# Mutations in a minibinder against a Desulfurobacteriaceae nucleotidyl transferase domain

The target is a polymerase nucleotidyl transferase domain-containing protein from Desulfurobacteriaceae.

Target sequence: MGTTGKQSYKTAKSLSEIVNLLLKHKEKLRKEYGVKHLKIFGSYARNEQKEDSDLDILVSLSGKIDLLGFVDLKFYLEEITGLPVDLVSDKGMSPFLKPYIEKHIVEVF

Starting binder, the first template: PSPAERAEILREIDEIERQYRRGAGRLLAMIRAGGSEAARRRPVRRARQLRPTYLRFMPALALRLAQ

Co-folded model of the target and the binder:
Amino acid sequence: MGTTGKQSYKTAKSLSEIVNLLLKHKEKLRKEYGVKHLKIFGSYARNEQKEDSDLDILVSLSGKIDLLGFVDLKFYLEEITGLPVDLVSDKGMSPFLKPYIEKHIVEVF
Amino acid sequence: PSPAERAEILREIDEIERQYRRGAGRLLAMIRAGGSEAARRRPVRRARQLRPTYLRFMPALALRLAQ
């Protein structure tokens, strides 16, 4: 019985907490970053997240921001969620990743 | 992909290349102009993230083109 392995266990943020945080900032995401739709995939969408899990986010973008703006969007999402964010856009999505992303998706807005 | 889809992917590749060159140039100028470590902190942080971000987009677009 792994002893101390479980004492290092900490509770990852719940999906509902993260959705609420993202919705709270929806207008800024839309207006300043041109985010049209924001979806969560990966371990958080499957409720399998651990303490060291990245938050996987898929965005569709209006074209308002450039590559540097995309960097800033990642930083903003990390700031408001308190988590490391792996940010993917529709246009930057690898064909290999697409079926796995689409299998378990949570639409925030 | 169709010929129209391939043309759009090629335009996206060209645009990402331009954005990378422009972004890198702007950040370098800000770092060189910054008179203090505090003034350089934000542009340096953005610069450290810019290249990994670019390197994620380009292989993904190339794979879409090859599909």

All structures and effects on binding described here are computed, and none has been tested by experiment.

## T to S at position 53, Y to K at position 54

In the binder's second helix, T53 rests against target L67, F70 and V71, and Y54 against target L67. For this mutant, the predicted strength of binding shrinks sharply. No reliable complex emerges, plausibly because losing a methyl group and an aromatic ring leaves this hydrophobic patch poorly covered.

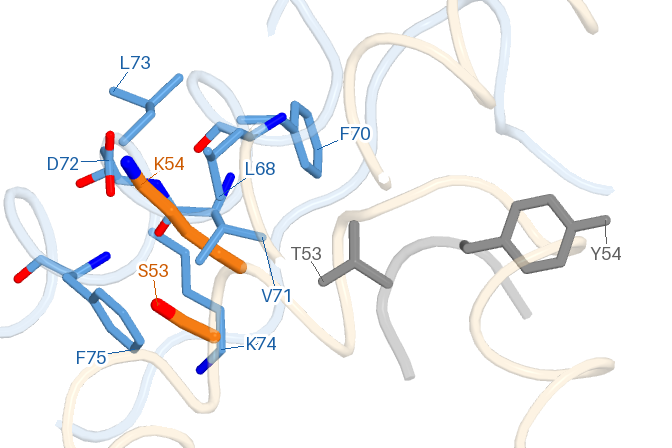
T to S at position 53 and Y to K at position 54, overlaid on the template pose near target F70 and V71, with old side chains gray, new ones orange and target residues blue. These views use one predicted model apiece and draw its polar contacts as dashes; the discussion ignores those that don't recur across predictions.

## T to S at position 53, A to G at position 60

Binder T53 meets target L67, F70 and V71, while A60, further along the helix, touches target G92. With these mutations, modeled binding appears greatly diminished, and the binder's placement is uncertain. Serine at 53 is common to both mutants so far, which casts suspicion on it without isolating it.

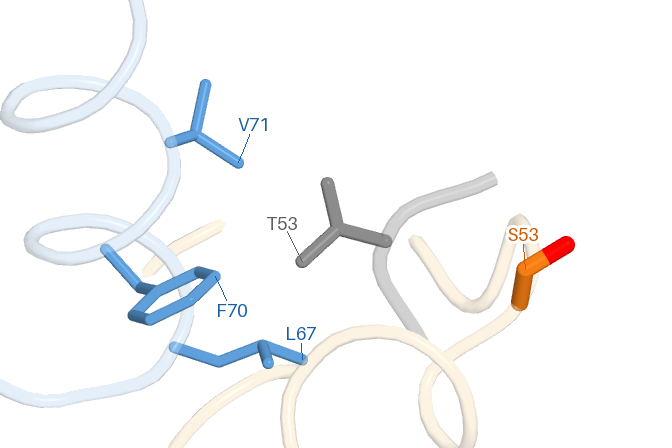
T to S at position 53, overlaid on the template pose beside target L67, F70 and V71.

## E to D at position 12, Q to E at position 19

In the binder's first helix, E12 lies against target K91. Q19 touches target D66 and hydrogen bonds to the backbone of target L67. Predicted affinity decreases steeply relative to the template. There is no dependable pose, so contacts cannot explain the result.

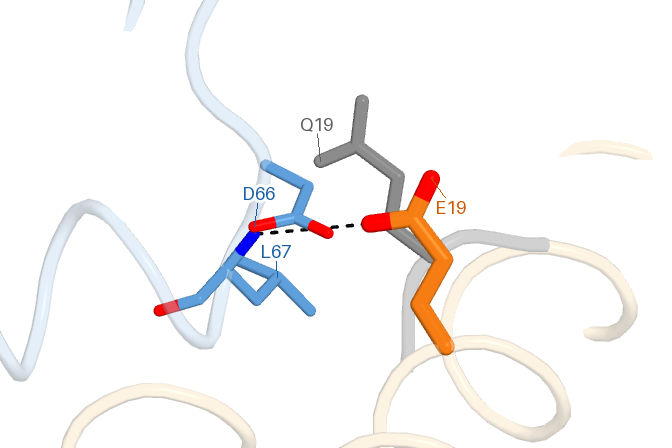
Q to E at position 19, with target D66 and L67.

## R to H at position 26, R to V at position 64

Binder R26 only grazes target L68, whereas R64 hydrogen bonds to the backbone of target K91 and leans on target P95. The mutations are predicted to leave the binder far less able to bind. No convincing pose forms. Valine's side chain cannot make that hydrogen bond, a possible cause, though histidine may contribute.

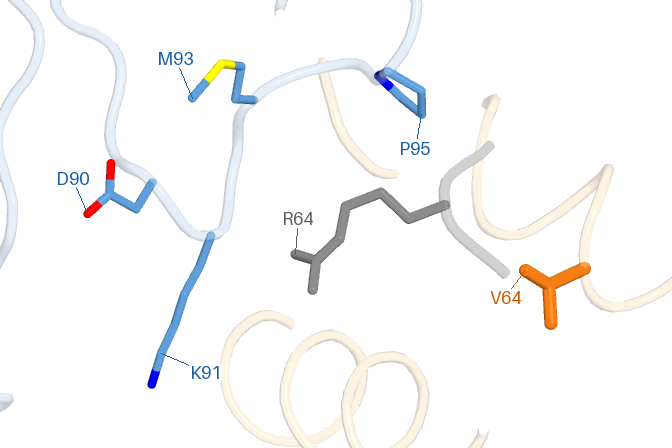
R to V at position 64, overlaid on the template pose near target K91 and P95.

## E to D at position 12, I to V at position 16

Both mutations shorten side chains in the binder's first helix, where E12 touches target K91 and I16 brushes target L67. With them engineered in, the target is expected to find the binder a tighter partner. D12 adds a salt bridge to target K91, and V16 stays in light contact with target L67. The bridge may help, but D12 also appeared in a much weaker mutant, so it cannot take sole credit. This mutant becomes the template.

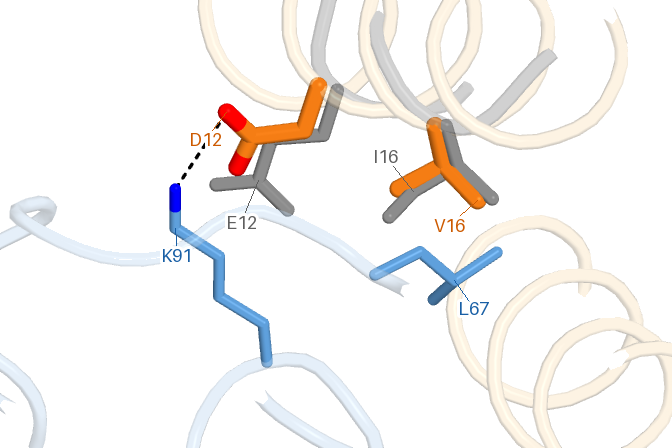
E to D at position 12 and I to V at position 16, with target K91 and L67.

## R to Q at position 56, P to E at position 59

In the second helix, binder R56 forms a salt bridge with target D86, and P59 has no lasting target contact. The computed strength of binding grows. Q56 hydrogen bonds to the backbone of target L87, binder A60 gains contact with target M93, and E59 makes no stable contact. Glutamine may suit the target's strand, and removing proline may steady the helix, but the effects are not separated. Both mutations join the template.

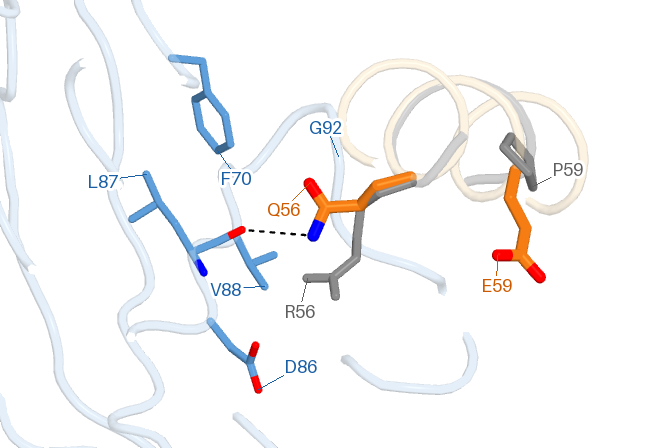
R to Q at position 56 and P to E at position 59, near target D86 and L87.

## Q to E at position 49, F to M at position 57

Binder Q49 lies against target V71, K74 and F75, and F57 against target L67, F70, K91 and G92. In the presence of these mutations, predicted binding appears diminished. E49 gains a salt bridge to target K74, but M57 misses target K91, and binder D12 loses its bridge to that lysine. Flexible methionine may fill the site less well than a flat ring.

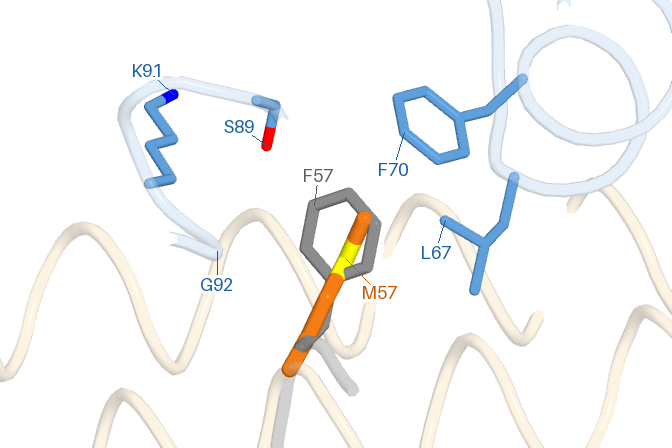
F to M at position 57, with target L67, F70, K91 and G92.

## Q to E at position 19, A to G at position 60

Binder Q19 touches target D66 and L67, bonding to the latter's backbone, and A60 sits on target G92 and M93. Modeled affinity is roughly maintained, and the template stays. E19 keeps glutamine's contacts, while G60 only skims the target loop. Binder E15 takes over from D12 in bridging to target K91, and binder R22 pairs with target D66, perhaps offsetting the added negative charge. Why E19 fares better on this template than on the first is unclear.

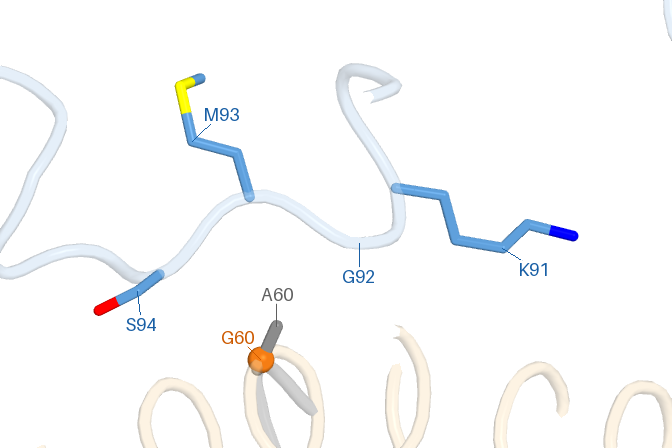
A to G at position 60, beside target G92 and M93.

## R to L at position 51, R to Q at position 64

Binder R51 makes no persistent target contact, while R64 engages the backbone of target K91 and the ring of target P95. The mutant is predicted to be about as able to bind as the template, which is retained. L51 stays out of the interface and Q64 preserves both interactions, suggesting that hydrogen bonding matters more than charge at 64.

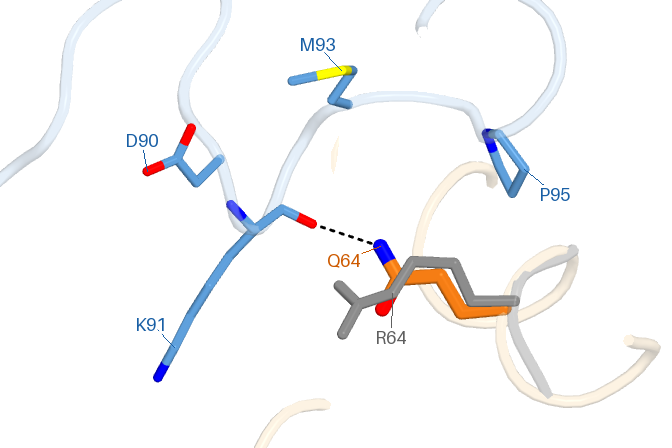
R to Q at position 64, with target K91 and P95.

## A to G at position 60, R to Q at position 64

Both binder residues face one target loop, A60 at G92 and M93, and R64 at K91 and P95. The target is expected to find this mutant an essentially unchanged partner, and the template stands. G60 makes only glancing contact. Q64 leaves target P95 but bonds to the backbones of target K91 and M93, which may compensate.

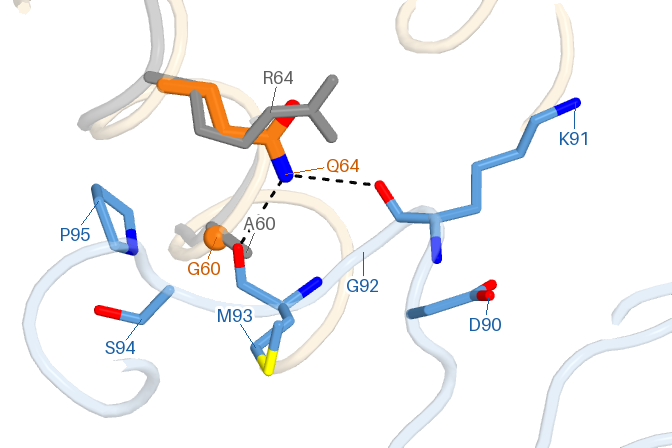
A to G at position 60 and R to Q at position 64, along the target loop from D90 to P95.

## Q to E at position 19, R to N at position 42

Binder Q19 meets target D66 and L67, and R42, in the second helix, forms a salt bridge with target D72. The predicted strength of binding persists, so neither mutation is kept. E19 retains the hydrogen bond to target L67, while N42 loses contact. That bridge seems dispensable, or is offset as binder E15 and R22 pair with target K91 and D66.

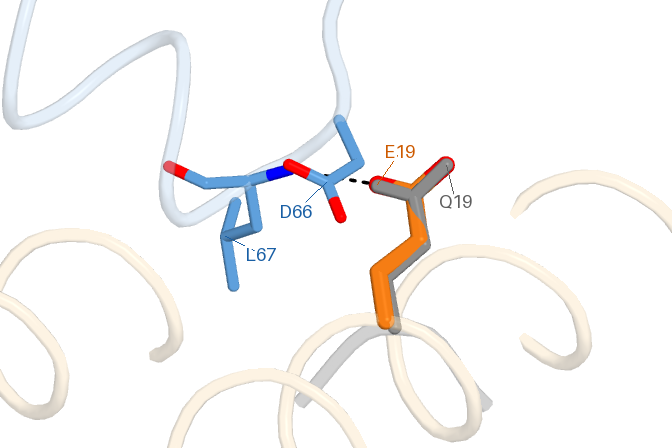
Q to E at position 19, beside target D66 and L67.

## L to V at position 50, A to Y at position 60

Binder L50 nestles against target L67 and L68, and A60 against target G92 and M93. With these mutations, computed binding appears strongly diminished. V50 only brushes target L68 and V71, Y60 touches target K91 and G92, and binder D12 loses target K91 altogether. Valine may be too short for the leucine patch, tyrosine too bulky for the loop, or both.

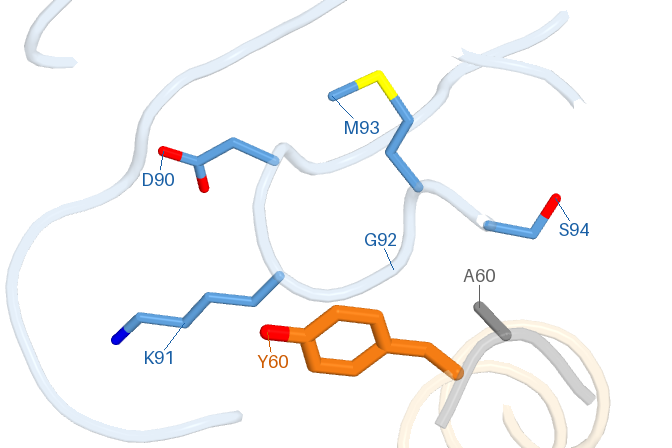
A to Y at position 60, near target K91, G92 and M93.

## Q to R at position 19, L to I at position 50

Binder Q19 touches target D66 and bonds to the backbone of target L67, while L50 contacts target L67 and L68. Predicted affinity falls far below the template's, and no trustworthy pose remains. Isoleucine, like valine, branches close to the backbone and may fit poorly at 50. Arginine could also be responsible, since its side chain cannot accept a hydrogen bond.

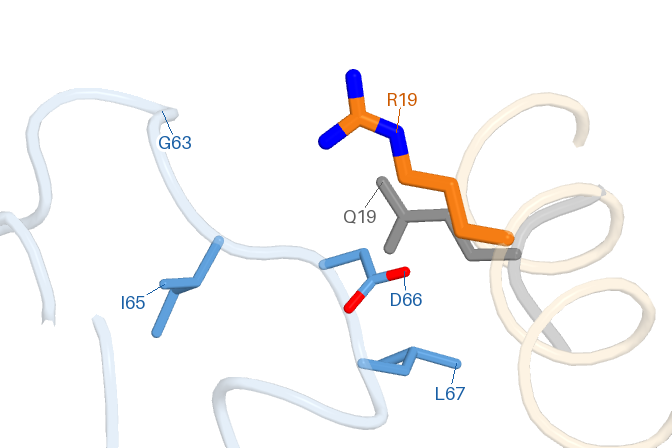
Q to R at position 19, overlaid on the template pose near target D66 and L67.

## F to N at position 57, L to Y at position 63

Binder F57 spans target L67, F70, K91 and G92, and L63 covers target P95 and F96. The mutations are predicted to leave the binder much less able to bind. N57 hardly reaches target L67 and G92, Y63 loses target F96, and binder Q56 loses its bond to target L87. Small, polar asparagine probably leaves hydrophobic surface uncovered, although tyrosine may share the cost.

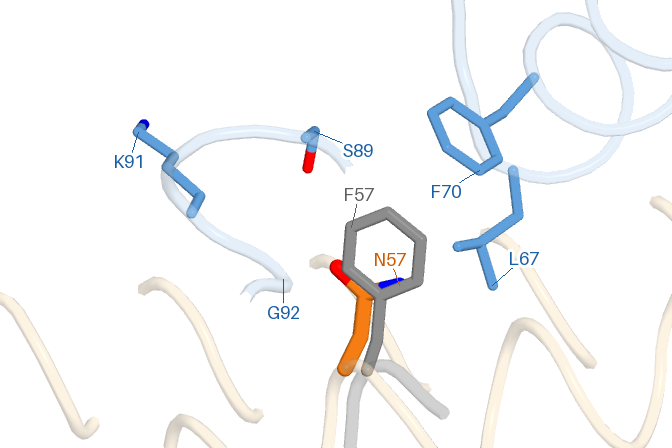
F to N at position 57, with target L67, F70 and G92.

## Q to M at position 49, A to R at position 60

Binder Q49 touches target V71, K74 and F75, and A60 touches target G92 and M93. The target is expected to find this mutant a far looser partner. M49 keeps the same neighbors, but R60 trades target M93 for V88, while binder F57 and R64 lose packing on target K91 and P95, respectively. As with tyrosine, a large residue at 60 may crowd the loop.

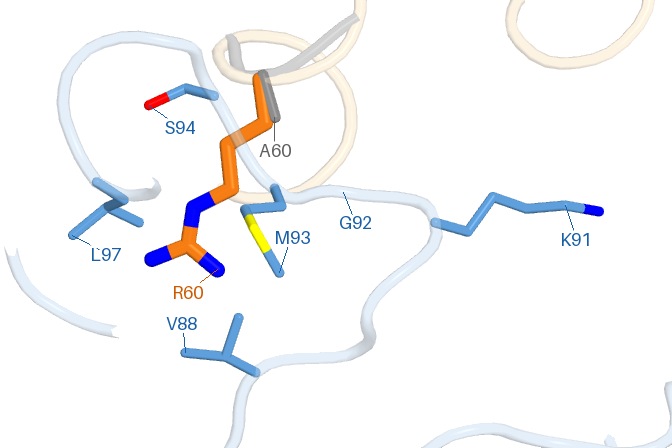
A to R at position 60, near target V88, G92 and M93.

## F to M at position 57, A to G at position 60

Binder F57 contacts target L67, F70, K91 and G92, beside A60 on target G92 and M93. For this mutant, the modeled strength of binding shrinks. M57 again misses target K91, G60 skims the loop, and binder V16 and L27 lose their packing on target L67 and L68. Since this template tolerates G60 in other pairings, methionine is the likelier cause.

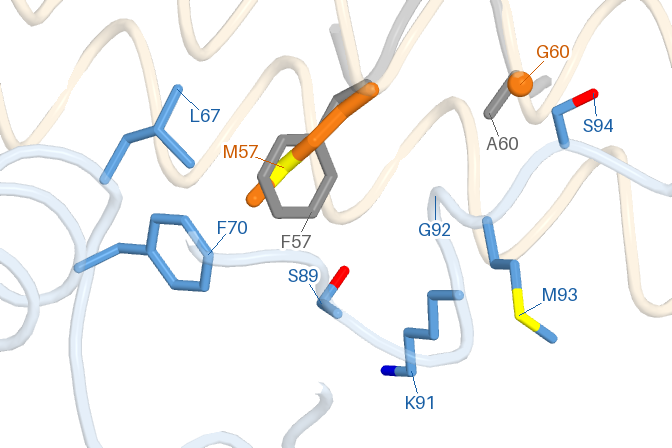
F to M at position 57 and A to G at position 60, with target L67, F70, G92 and M93.

## Q to M at position 19, R to L at position 45

Binder Q19 hydrogen bonds to the backbone of target L67, and R45 lies against target F75. In this mutant, predicted binding appears diminished. M19 still touches target D66 and L67 but bonds only through its own backbone, and L45 scarcely reaches target F75. Losing either the polar tip at 19 or arginine's reach at 45 could account for the decline.

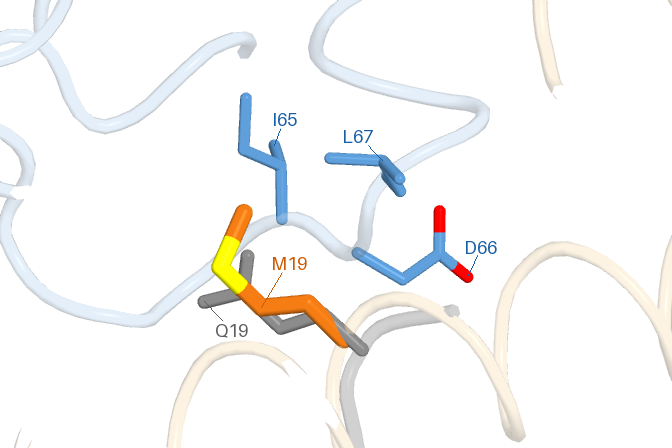
Q to M at position 19 near target D66 and L67, with the template laid onto the mutant's pose.

## D to E at position 14, R to L at position 26

Neither D14 nor R26, both in the binder's first helix, holds a stable target contact in the template. Computed affinity is approximately maintained, and the template is kept. E14 remains uninvolved and L26 merely grazes target L68, so both positions seem peripheral.

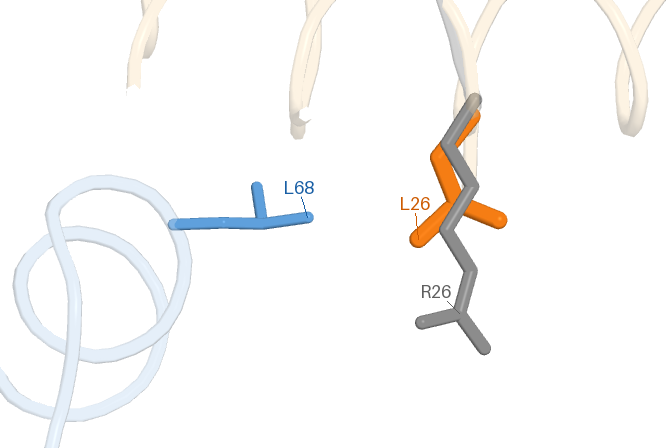
R to L at position 26, beside target L68.

## Q to E at position 19, R to Q at position 64

Binder Q19 and R64 hydrogen bond to the backbones of target L67 and K91, respectively. The mutant is predicted to be about as able to bind as the template, and is not carried forward. E19 and Q64 keep those bonds, which probably explains the tolerance, and Q64 adds one to target M93. Binder E15 again replaces D12 in bridging to target K91.

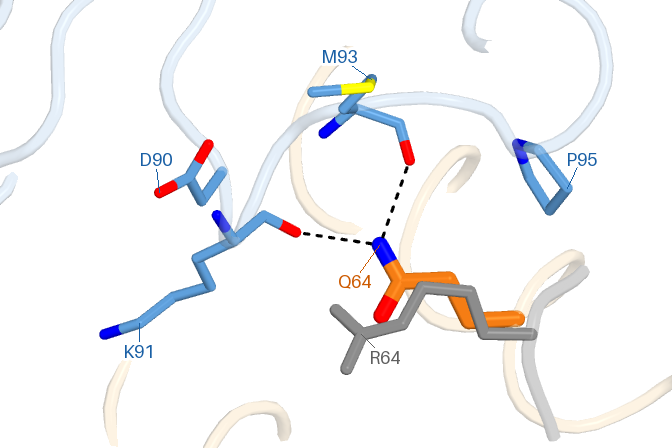
R to Q at position 64, with target K91, M93 and P95.

## The final design and what the target wants

The best design carries E to D at position 12, I to V at position 16, R to Q at position 56 and P to E at position 59. It has a confidently modeled interface and is predicted to bind far better than the starting binder.

Final sequence: PSPAERAEILRDIDEVERQYRRGAGRLLAMIRAGGSEAARRRPVRRARQLRPTYLQFMEALALRLAQ

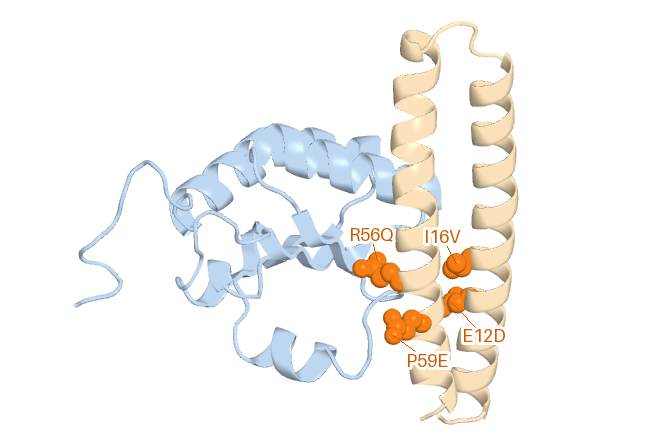
The final complex, with the target pale blue, the binder pale orange and side chains that differ from the start as orange spheres.

The predictions favor close hydrophobic cover of target L67, L68, F70 and V71, supplied largely by binder L50, T53, Y54 and F57. Phenylalanine at 57 has the strongest support, although every mutation was made as part of a pair. Along the target's loop, they favor alanine or glycine at binder position 60, with L63 covering target P95 and F96.

Around this core, the models favor polar side chains that bond to the target's backbone: glutamine at 19 (or glutamate, on the improved template), glutamine at 56, and arginine or glutamine at 64. Binder D12 pairs with target K91, though E15 can stand in. Binder R45 and Q49 cover target F75, and R46 pairs with target D72. Binder positions 14, 42 and 51 tolerate the changes tried, as does 26 with leucine.

The predictions argue against bulk at 60, valine or isoleucine at 50, serine at 53, methionine or asparagine at 57, and losing the side-chain hydrogen bond at 19 or 64. A new salt bridge does not by itself secure a predicted gain, so the models favor preserving the hydrophobic fit first.